Designing a minibinder against a DUF1883 domain-containing protein

An arginine sat on a strand at the heart of this site, offering a positive charge at its tip and a long stem for other side chains to lean on. Around it lay valines, isoleucines, more arginines and a C-terminal tail. The target was a DUF1883 domain-containing protein from Alphaproteobacteria, possibly just one domain of it, and the binder was a helical protein of 93 residues. All structures and binding outcomes here came from a prediction model, and none was measured.

Target sequence: MVTFIHDRQFLNRGDVVIVECDHQCNVRVMDDHNFEKFKQGVQHRYYGGFYRILPARIVIPNSGYWNSTLDLGSRHAHVRHAVRYLKSSHVTAA

Starting binder: SEEEIDKLYQIFAKFVVDLLDAKPKDHAKLAKKYLENYGAEFDKYPELKKDIFAQGLKSAKSSGKKELAKVLKIMVKAKSFEEAEKLVEELLN

Predicted starting complex, target first:
């Protein structure tokens, strides 16, 4: 089981998840179904991956509840982190 | 700056979403419109645009949207907005 930081938020398609961290880390953005699989330690689908350089910016492909997770693999360390969101409704139309 | 990068992510994320919502017949025209409006931004941050459109391409492929995937591949691969615009125009046949 991997220790992780977790934030669950309703997001619209086109919103951007921004994950900040002062250490290289795994960042995953998952729907509820795949988050349950992630917690169980089984194969799951997600957006993101391993980031040597932060912030990570992940575009939400479909509206719904999304789970953003941050972990250091099997390492256990305190990191400075933030999860924030850029809303697509605030974008000036072309 | 980081604020400028965030703003560009929002703009191009909305572009991807608009493409995903549009009918196949409108994909190339919408892409051309966005390129005309944001060509300078497209050229200024090539790794940023590549990242955003690659994320969009993944979504299009998983949704079976083959025509949209063609447009998004152009956006990922093009070295400049001018090249992207030319290749998108070729799809408008």
């Amino acid at each position: 089981m991997v220790t992780f930081i977790h934030d669950r938020q309703f997001l619209n398609r086109g919103d951007v998840v921004i994950v900040e961290c002062d250490h290289q880390c795994n960042v995953r953005v998952m729907d509820d179904h795949n988050f349950e699989k992630f917690k169980q330690g089984v194969q799951h689908r997600y957006y993101g991956g391993f980031y040597r350089i932060l912030p990570a910016r992940i575009v939400i492909p479909n509206s719904g509840y999304w789970n953003s997770t941050l972990d250091l693999g099997s390492r256990h360390a305190h990191v400075r982190h933030a999860v924030r969101y850029l809303k697509s409704s605030h974008v000036t139309a072309a | 700056s980081e604020e400028e990068i965030d703003k560009l992510y929002q703009i191009f994320a909305k572009f991807v979403v608009d493409l995903l919502d549009a009918k196949p017949k409108d994909h190339a025209k919408l892409a051309k419109k966005y390129l005309e409006n944001y060509g300078a931004e497209f050229d200024k941050y090539p790794e940023l645009k590549k990242d955003i459109f690659a994320q969009g391409l993944k979504s299009a492929k998983s949704s079976g949207k083959k025509e949209l995937a063609k447009v998004l591949k152009i956006m990922v691969k093009a070295k400049s907005f001018e090249e992207a615009e030319k290749l998108v125009e070729e799809l408008l046949n």

That arginine was the target's R57. At the outset, binder helix 1 met it with E2, D6 and Y9, then ran along to the target's R13. Helix 2 touched the tail, and Q55 on helix 3 hydrogen-bonded to the backbone of target R57 and V59. Each step made substitutions in the best design so far, called the parent sequence, and was compared with it.

1. The I5E, S59I variant showed better predicted binding. Binder I5 had only grazed target R57, whereas glutamate formed a salt bridge with it. On helix 3, the small S59 had hardly reached target Y47 and P61, and isoleucine settled against the proline ring. Both changes made chemical sense, though their shares could not be separated. Both were carried forward.

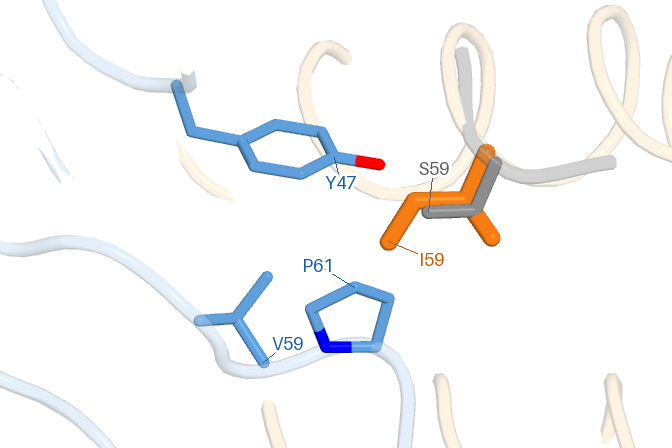
S59I beside target Y47, V59 and P61, with the old side chain in gray, the new one in orange and target residues in blue. In every panel, a dashed line is a polar contact in that particular model; the text follows the consensus of the predictions, so the two can differ.

2. Predicted affinity after Y9F and Q10E improved. Phenylalanine gave up the tyrosine's hydrogen bond to the backbone of target R57, but kept its contacts with V16 and R57 and added V59. A wholly nonpolar ring may have suited this valine-lined patch. Binder position 10 lost its hold on target L86 and the K87 backbone, leaving a faint contact with K87. The pair entered the parent sequence.

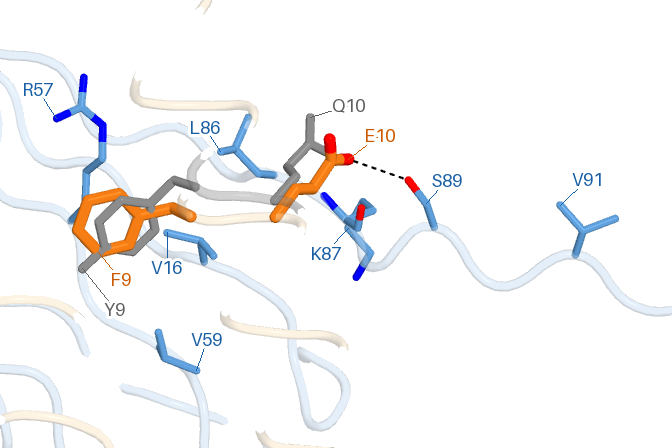
Y9F and Q10E with target V16, R57, V59, L86 and K87.

3. E5K and L48Q were evaluated together, and the prediction was unfavorable. Lysine removed the binder's salt bridge from position 5 to target R57 and brought a like charge near it, a plausible cause. Position 48 only brushed R57, whether as leucine or glutamine. Neither substitution was kept.

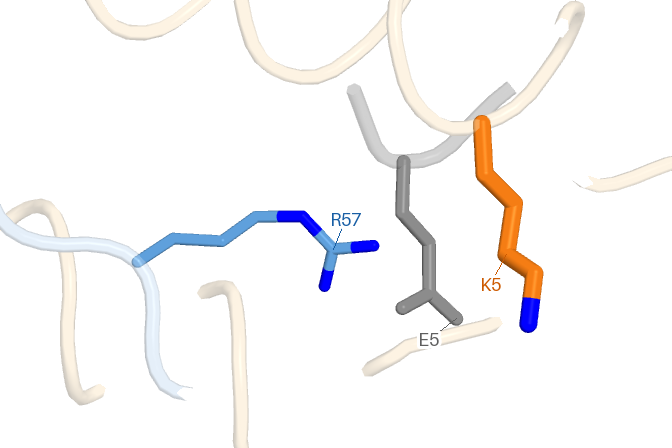
E5K next to target R57.

4. The combined effect of D6E, E10L, A13V and Q55M on modelled target engagement was a large reduction. The binder could no longer be placed reliably, so only the old contacts offered clues. D6 had paired with target R57 and R84, and Q55 had made backbone hydrogen bonds that a methionine side chain could not replace. E10 and A13 had made only light contacts. No single culprit could be named, and the set was dropped.

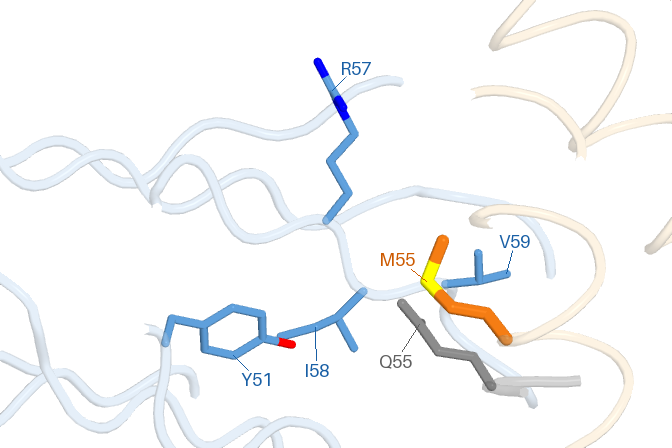
Q55M near target Y51, R57, I58 and V59.

5. The E2W, F9Q variant showed far poorer predicted binding, with no dependable bound structure. Binder E2 had formed a salt bridge with target R84, although it also lay near the like-charged E20. F9 had covered target V16, R57 and V59. Losing the charge, making the ring position polar, or both could have been responsible. The parent sequence stood.

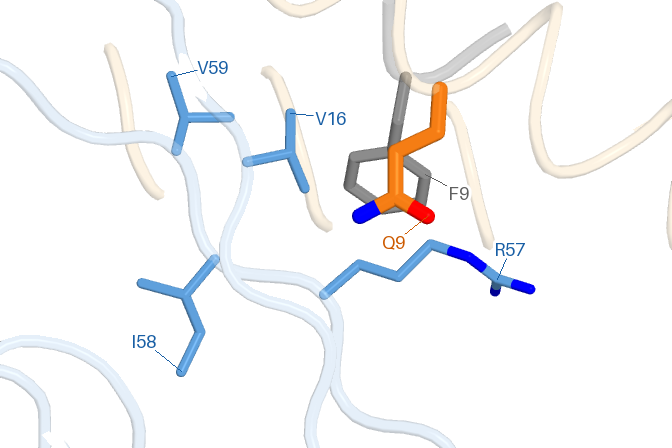
F9Q laid onto the earlier design's pose, with target V16, R57, I58 and V59.

6. Computed affinity after L8V improved. Neither leucine nor valine at this helix 1 position touched the target consistently, so local contacts did not explain the gain. Elsewhere, binder Q55 came to rest against target V59, perhaps through a small shift in how the helices sat. V8 was carried forward.

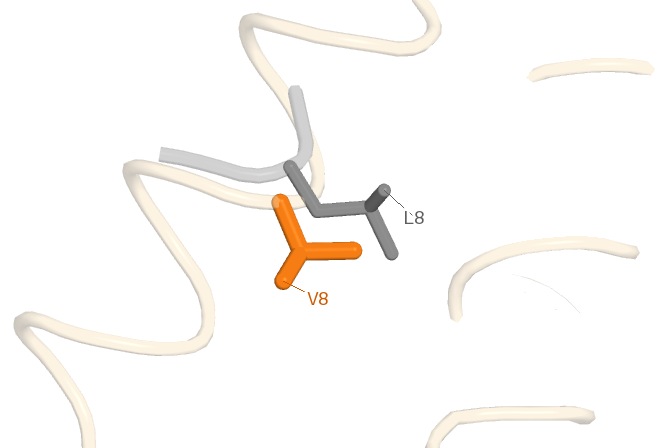
L8V, with no target residue close enough to be drawn.

7. When E2L and L48F were evaluated, the prediction was strongly unfavorable. Leucine at binder position 2 lost the salt bridge to target R84 and found no lasting contact in exchange. L48 had been lying against target R57, while the bulkier phenylalanine only skimmed it. Both substitutions thus weakened contact with an arginine, and both were discarded.

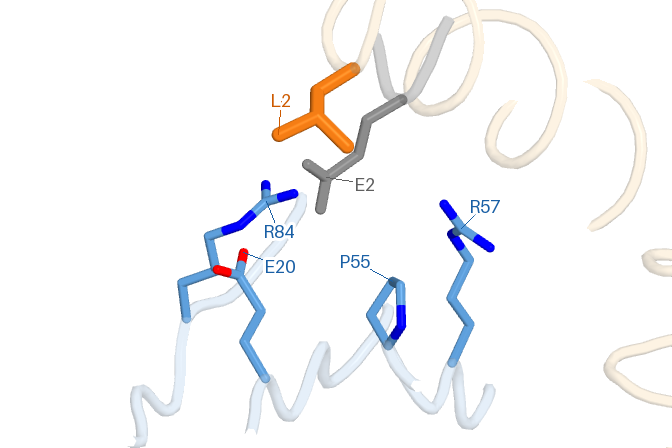
E2L among target E20, P55, R57 and R84.

8. The effect of D51V on predicted target engagement was a steep drop, and the model found no reliable placement. Binder D51 had only lightly touched target Y51 and R57, so its contacts did not account for so large a loss. Its negative charge may have helped near R57, or the β-branched valine may have disturbed helix 3. Aspartate stayed.

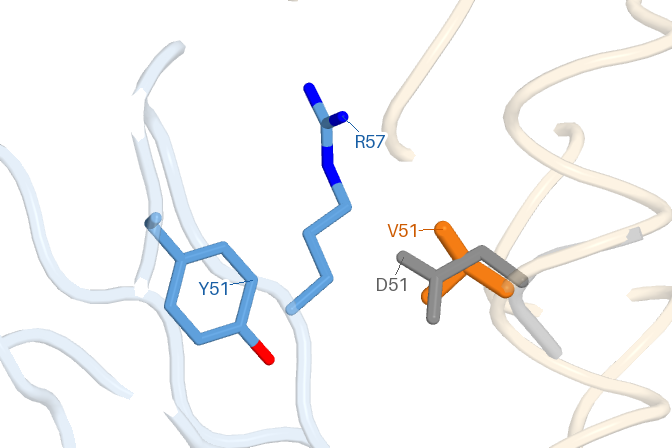
D51V near target Y51 and R57.

9. The E10A variant showed better predicted binding. The binder's glutamate had by then been lying against target L86 and V91, while alanine only brushed those residues and V16. Binder D6 gained contact with target I18, and L48 lost its contact with R57. Removing a charged group from a nonpolar patch may have helped, as may the extra room. A10 joined the parent sequence.

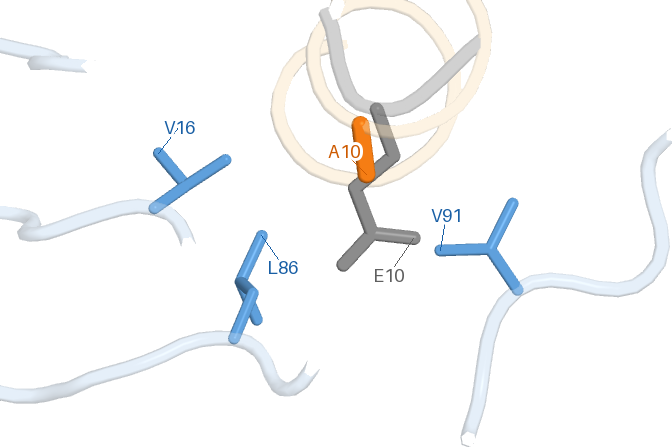
E10A facing target V16, L86 and V91.

10. Predicted affinity after F9K fell sharply, and no trustworthy complex emerged. The binder's ring had rested on target V16 and R57. Lysine probably offered the valine a poorer surface while bringing positive charge toward the arginine. Because this substitution came alone, the loss could be traced to position 9, and F9 was retained.

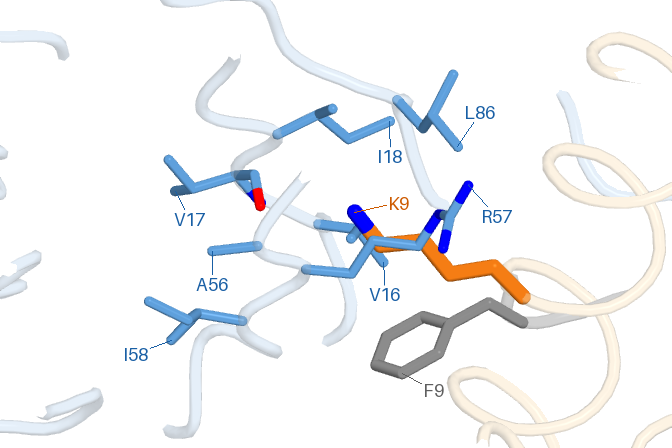
F9K laid onto the earlier design's pose, with target V16, I18, R57 and L86.

11. A10P and L20N were evaluated as a pair, and the prediction was strongly unfavorable. Proline made closer contact with target L86 and V91, but it lacks a backbone NH and may have distorted helix 1. Asparagine barely reached target R13, which L20 had leaned on. Binder D6 also lost I18 and its salt bridge to R57, and Q55 no longer lay against V59. The pair was dropped.

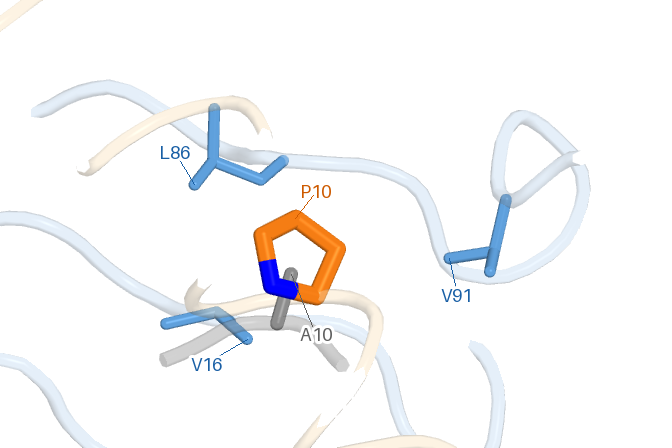
A10P beside target V16, L86 and V91.

12. With F12L and N37K, modelled target engagement was comparable to that of the parent sequence. Binder position 12 had no regular contact before or after, and lysine at 37 grazed target A94 just as asparagine had. The flat outcome matched the contacts, and neither change was adopted.

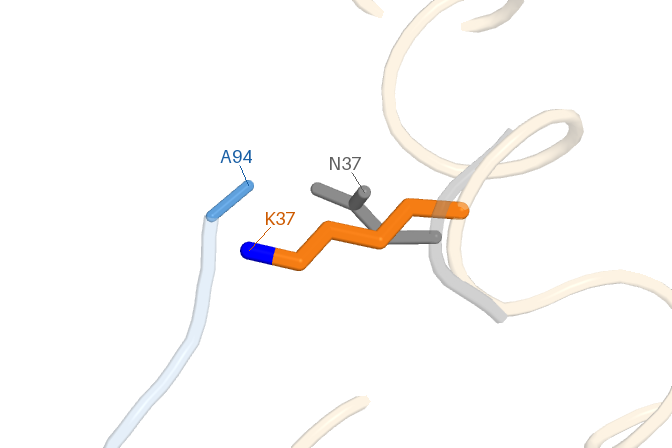
N37K near target A94.

13. The F9G, Y34F variant showed much poorer predicted binding. Glycine removed the binder's ring from target V16 and R57, leaving a trace of contact with V16, and may have loosened the helix. Y34 had rested on target A93, whereas phenylalanine just reached A94. Binder I11, V17 and L48 gained contacts, but D6 lost I18 and its R57 salt bridge, and L20 lost R13. The parent sequence remained.

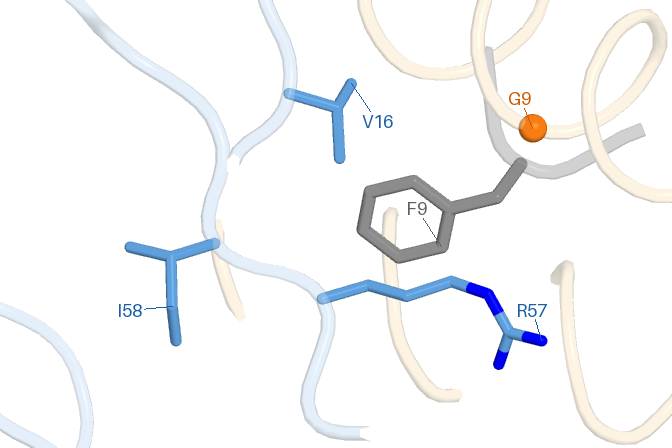
F9G with target V16, R57 and I58.

14. Computed affinity after F9D, D21H, Q55Y and S62I was greatly reduced, with no convincing bound arrangement. The set replaced the binder's ring on target V16 and R57, the aspartate paired with R13, and the glutamine bonded to the R57 and V59 backbone. S62 had merely brushed target Y47. Several of these changes could have done the damage, and none was kept.

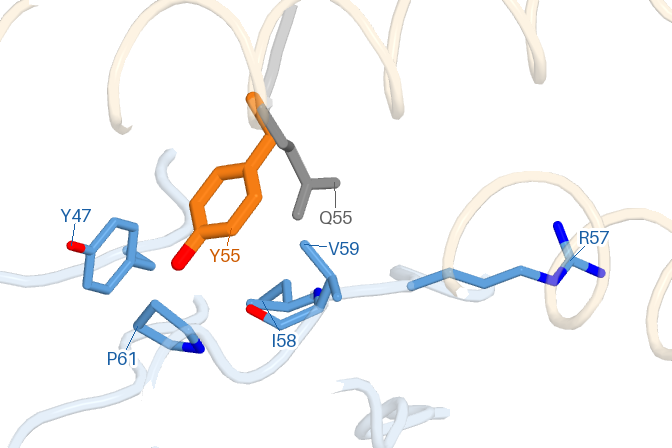
Q55Y laid onto the earlier design's pose, with target Y47, R57, V59 and P61.

15. K33R, N37K, A54S and L92Q were evaluated together, and the prediction was favorable. Binder positions 33 and 37 had only skimmed target A94. Now R33 hydrogen-bonded to its backbone, while K37 lay against it and bonded to the backbone of A93. Binder Y38 gained a bond to the T92 backbone, E2 met P55, and I11 met V91. Positions 54 and 92 stayed clear of the target. A firmer grip on the tail seemed the likely reason, though N37K had brought no gain alongside F12L. All four were carried forward.

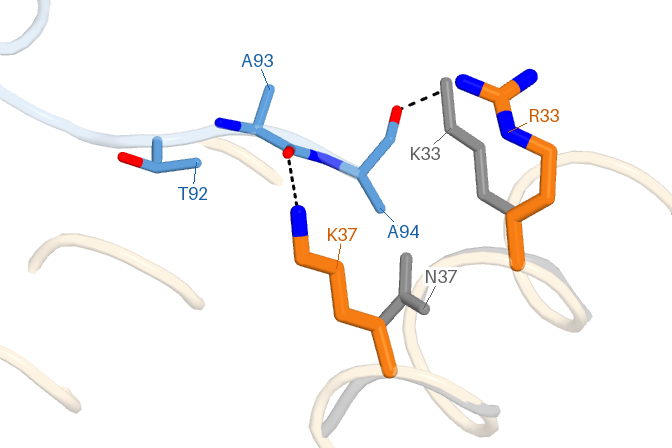
N37K and K33R along target T92, A93 and A94.

16. The effect of F9W and A10L on predicted target engagement was a reduction. Tryptophan kept target R57 but lost V16, while leucine pressed against L86, K87 and V91. Binder V17 gained contacts with R13 and G14, but K14 came near the like-charged R13. E2 lost P55, and D6 lost I18 and its R57 salt bridge. The added bulk may have displaced helix 1, and the pair was set aside.

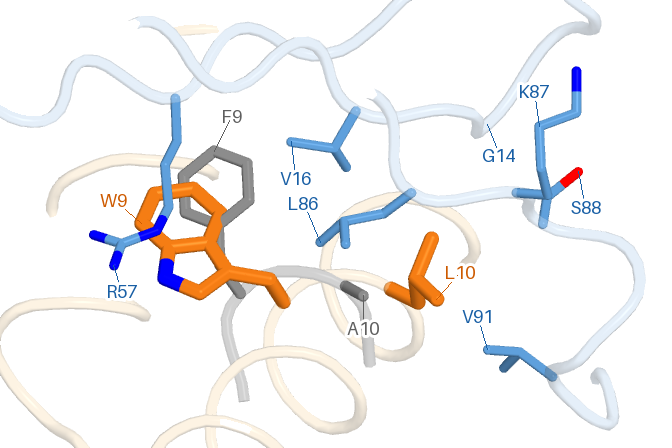
A10L and F9W with target V16, R57, L86, K87 and V91.

17. The A10Q, I59S variant, restoring two starting residues, showed far poorer predicted binding. Glutamine lay against target L86 and V91 and bonded to the K87 backbone, but serine lost the isoleucine's contacts with Y47 and P61. Binder E2, D6 and I11 also lost P55, I18 and V91, respectively. Extra contact at position 10 did not appear to offset these losses, and neither reversion was kept.

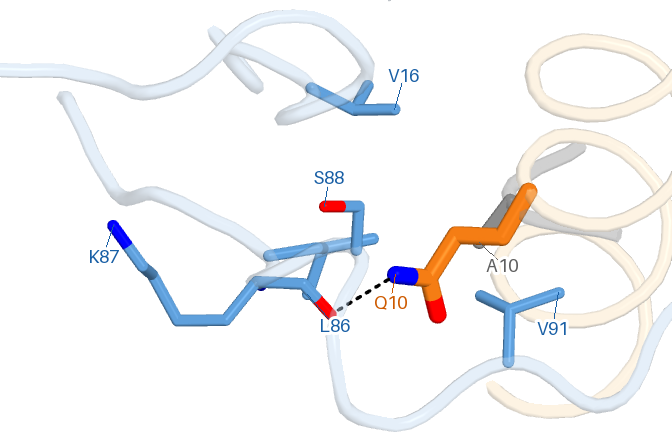
A10Q beside target V16, L86, K87 and V91.

The best design overall came from step 15 and carried I5E, L8V, Y9F, Q10A, K33R, N37K, A54S, S59I and L92Q. It was predicted to bind far better than the starting binder, with a confidently modelled interface.

Final binder: SEEEEDKVFAIFAKFVVDLLDAKPKDHAKLAKRYLEKYGAEFDKYPELKKDIFSQGLKIAKSSGKKELAKVLKIMVKAKSFEEAEKLVEELQN

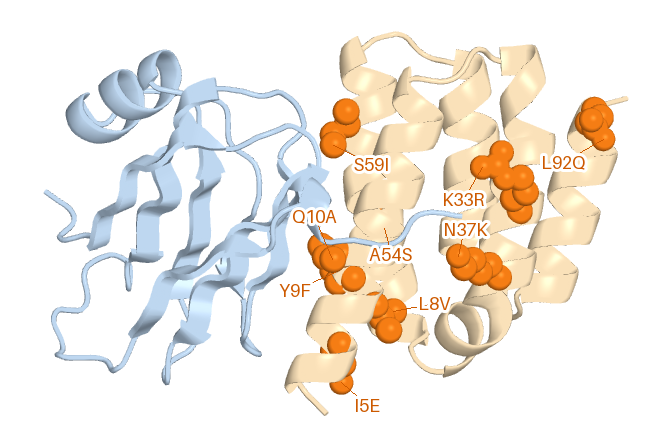
The whole final complex, with the target in pale blue, the binder in pale orange and side chains that differ from the start as orange spheres.

The predictions favored a binder that met this target's arginines with acids: E5 and D6 at R57, D6 at R84, and D21 at R13. Nearby, they favored keeping binder E2 and D51. Position 9 did best as phenylalanine against target V16 and R57, and position 10 as a small alanine facing L86 and V91. On helix 3, the preferred design used Q55 to hydrogen-bond to the target's strand backbone and a nonpolar I59 to cover Y47 and P61. On helix 2, the hydrogen-bond donors R33, K37 and Y38 held the backbone of the target's tail, with Y34 alongside.

The predictions argued against positive charge near target R57, a charged, small or oversized residue in place of binder F9, proline or extra bulk at position 10, and removal of Q55's amide. Most of these lessons rested on grouped substitutions. Only L8V, D51V, E10A and F9K were tested alone, and they gave the clearest predicted preferences: valine at binder position 8, phenylalanine at 9, alanine at 10 and aspartate at 51.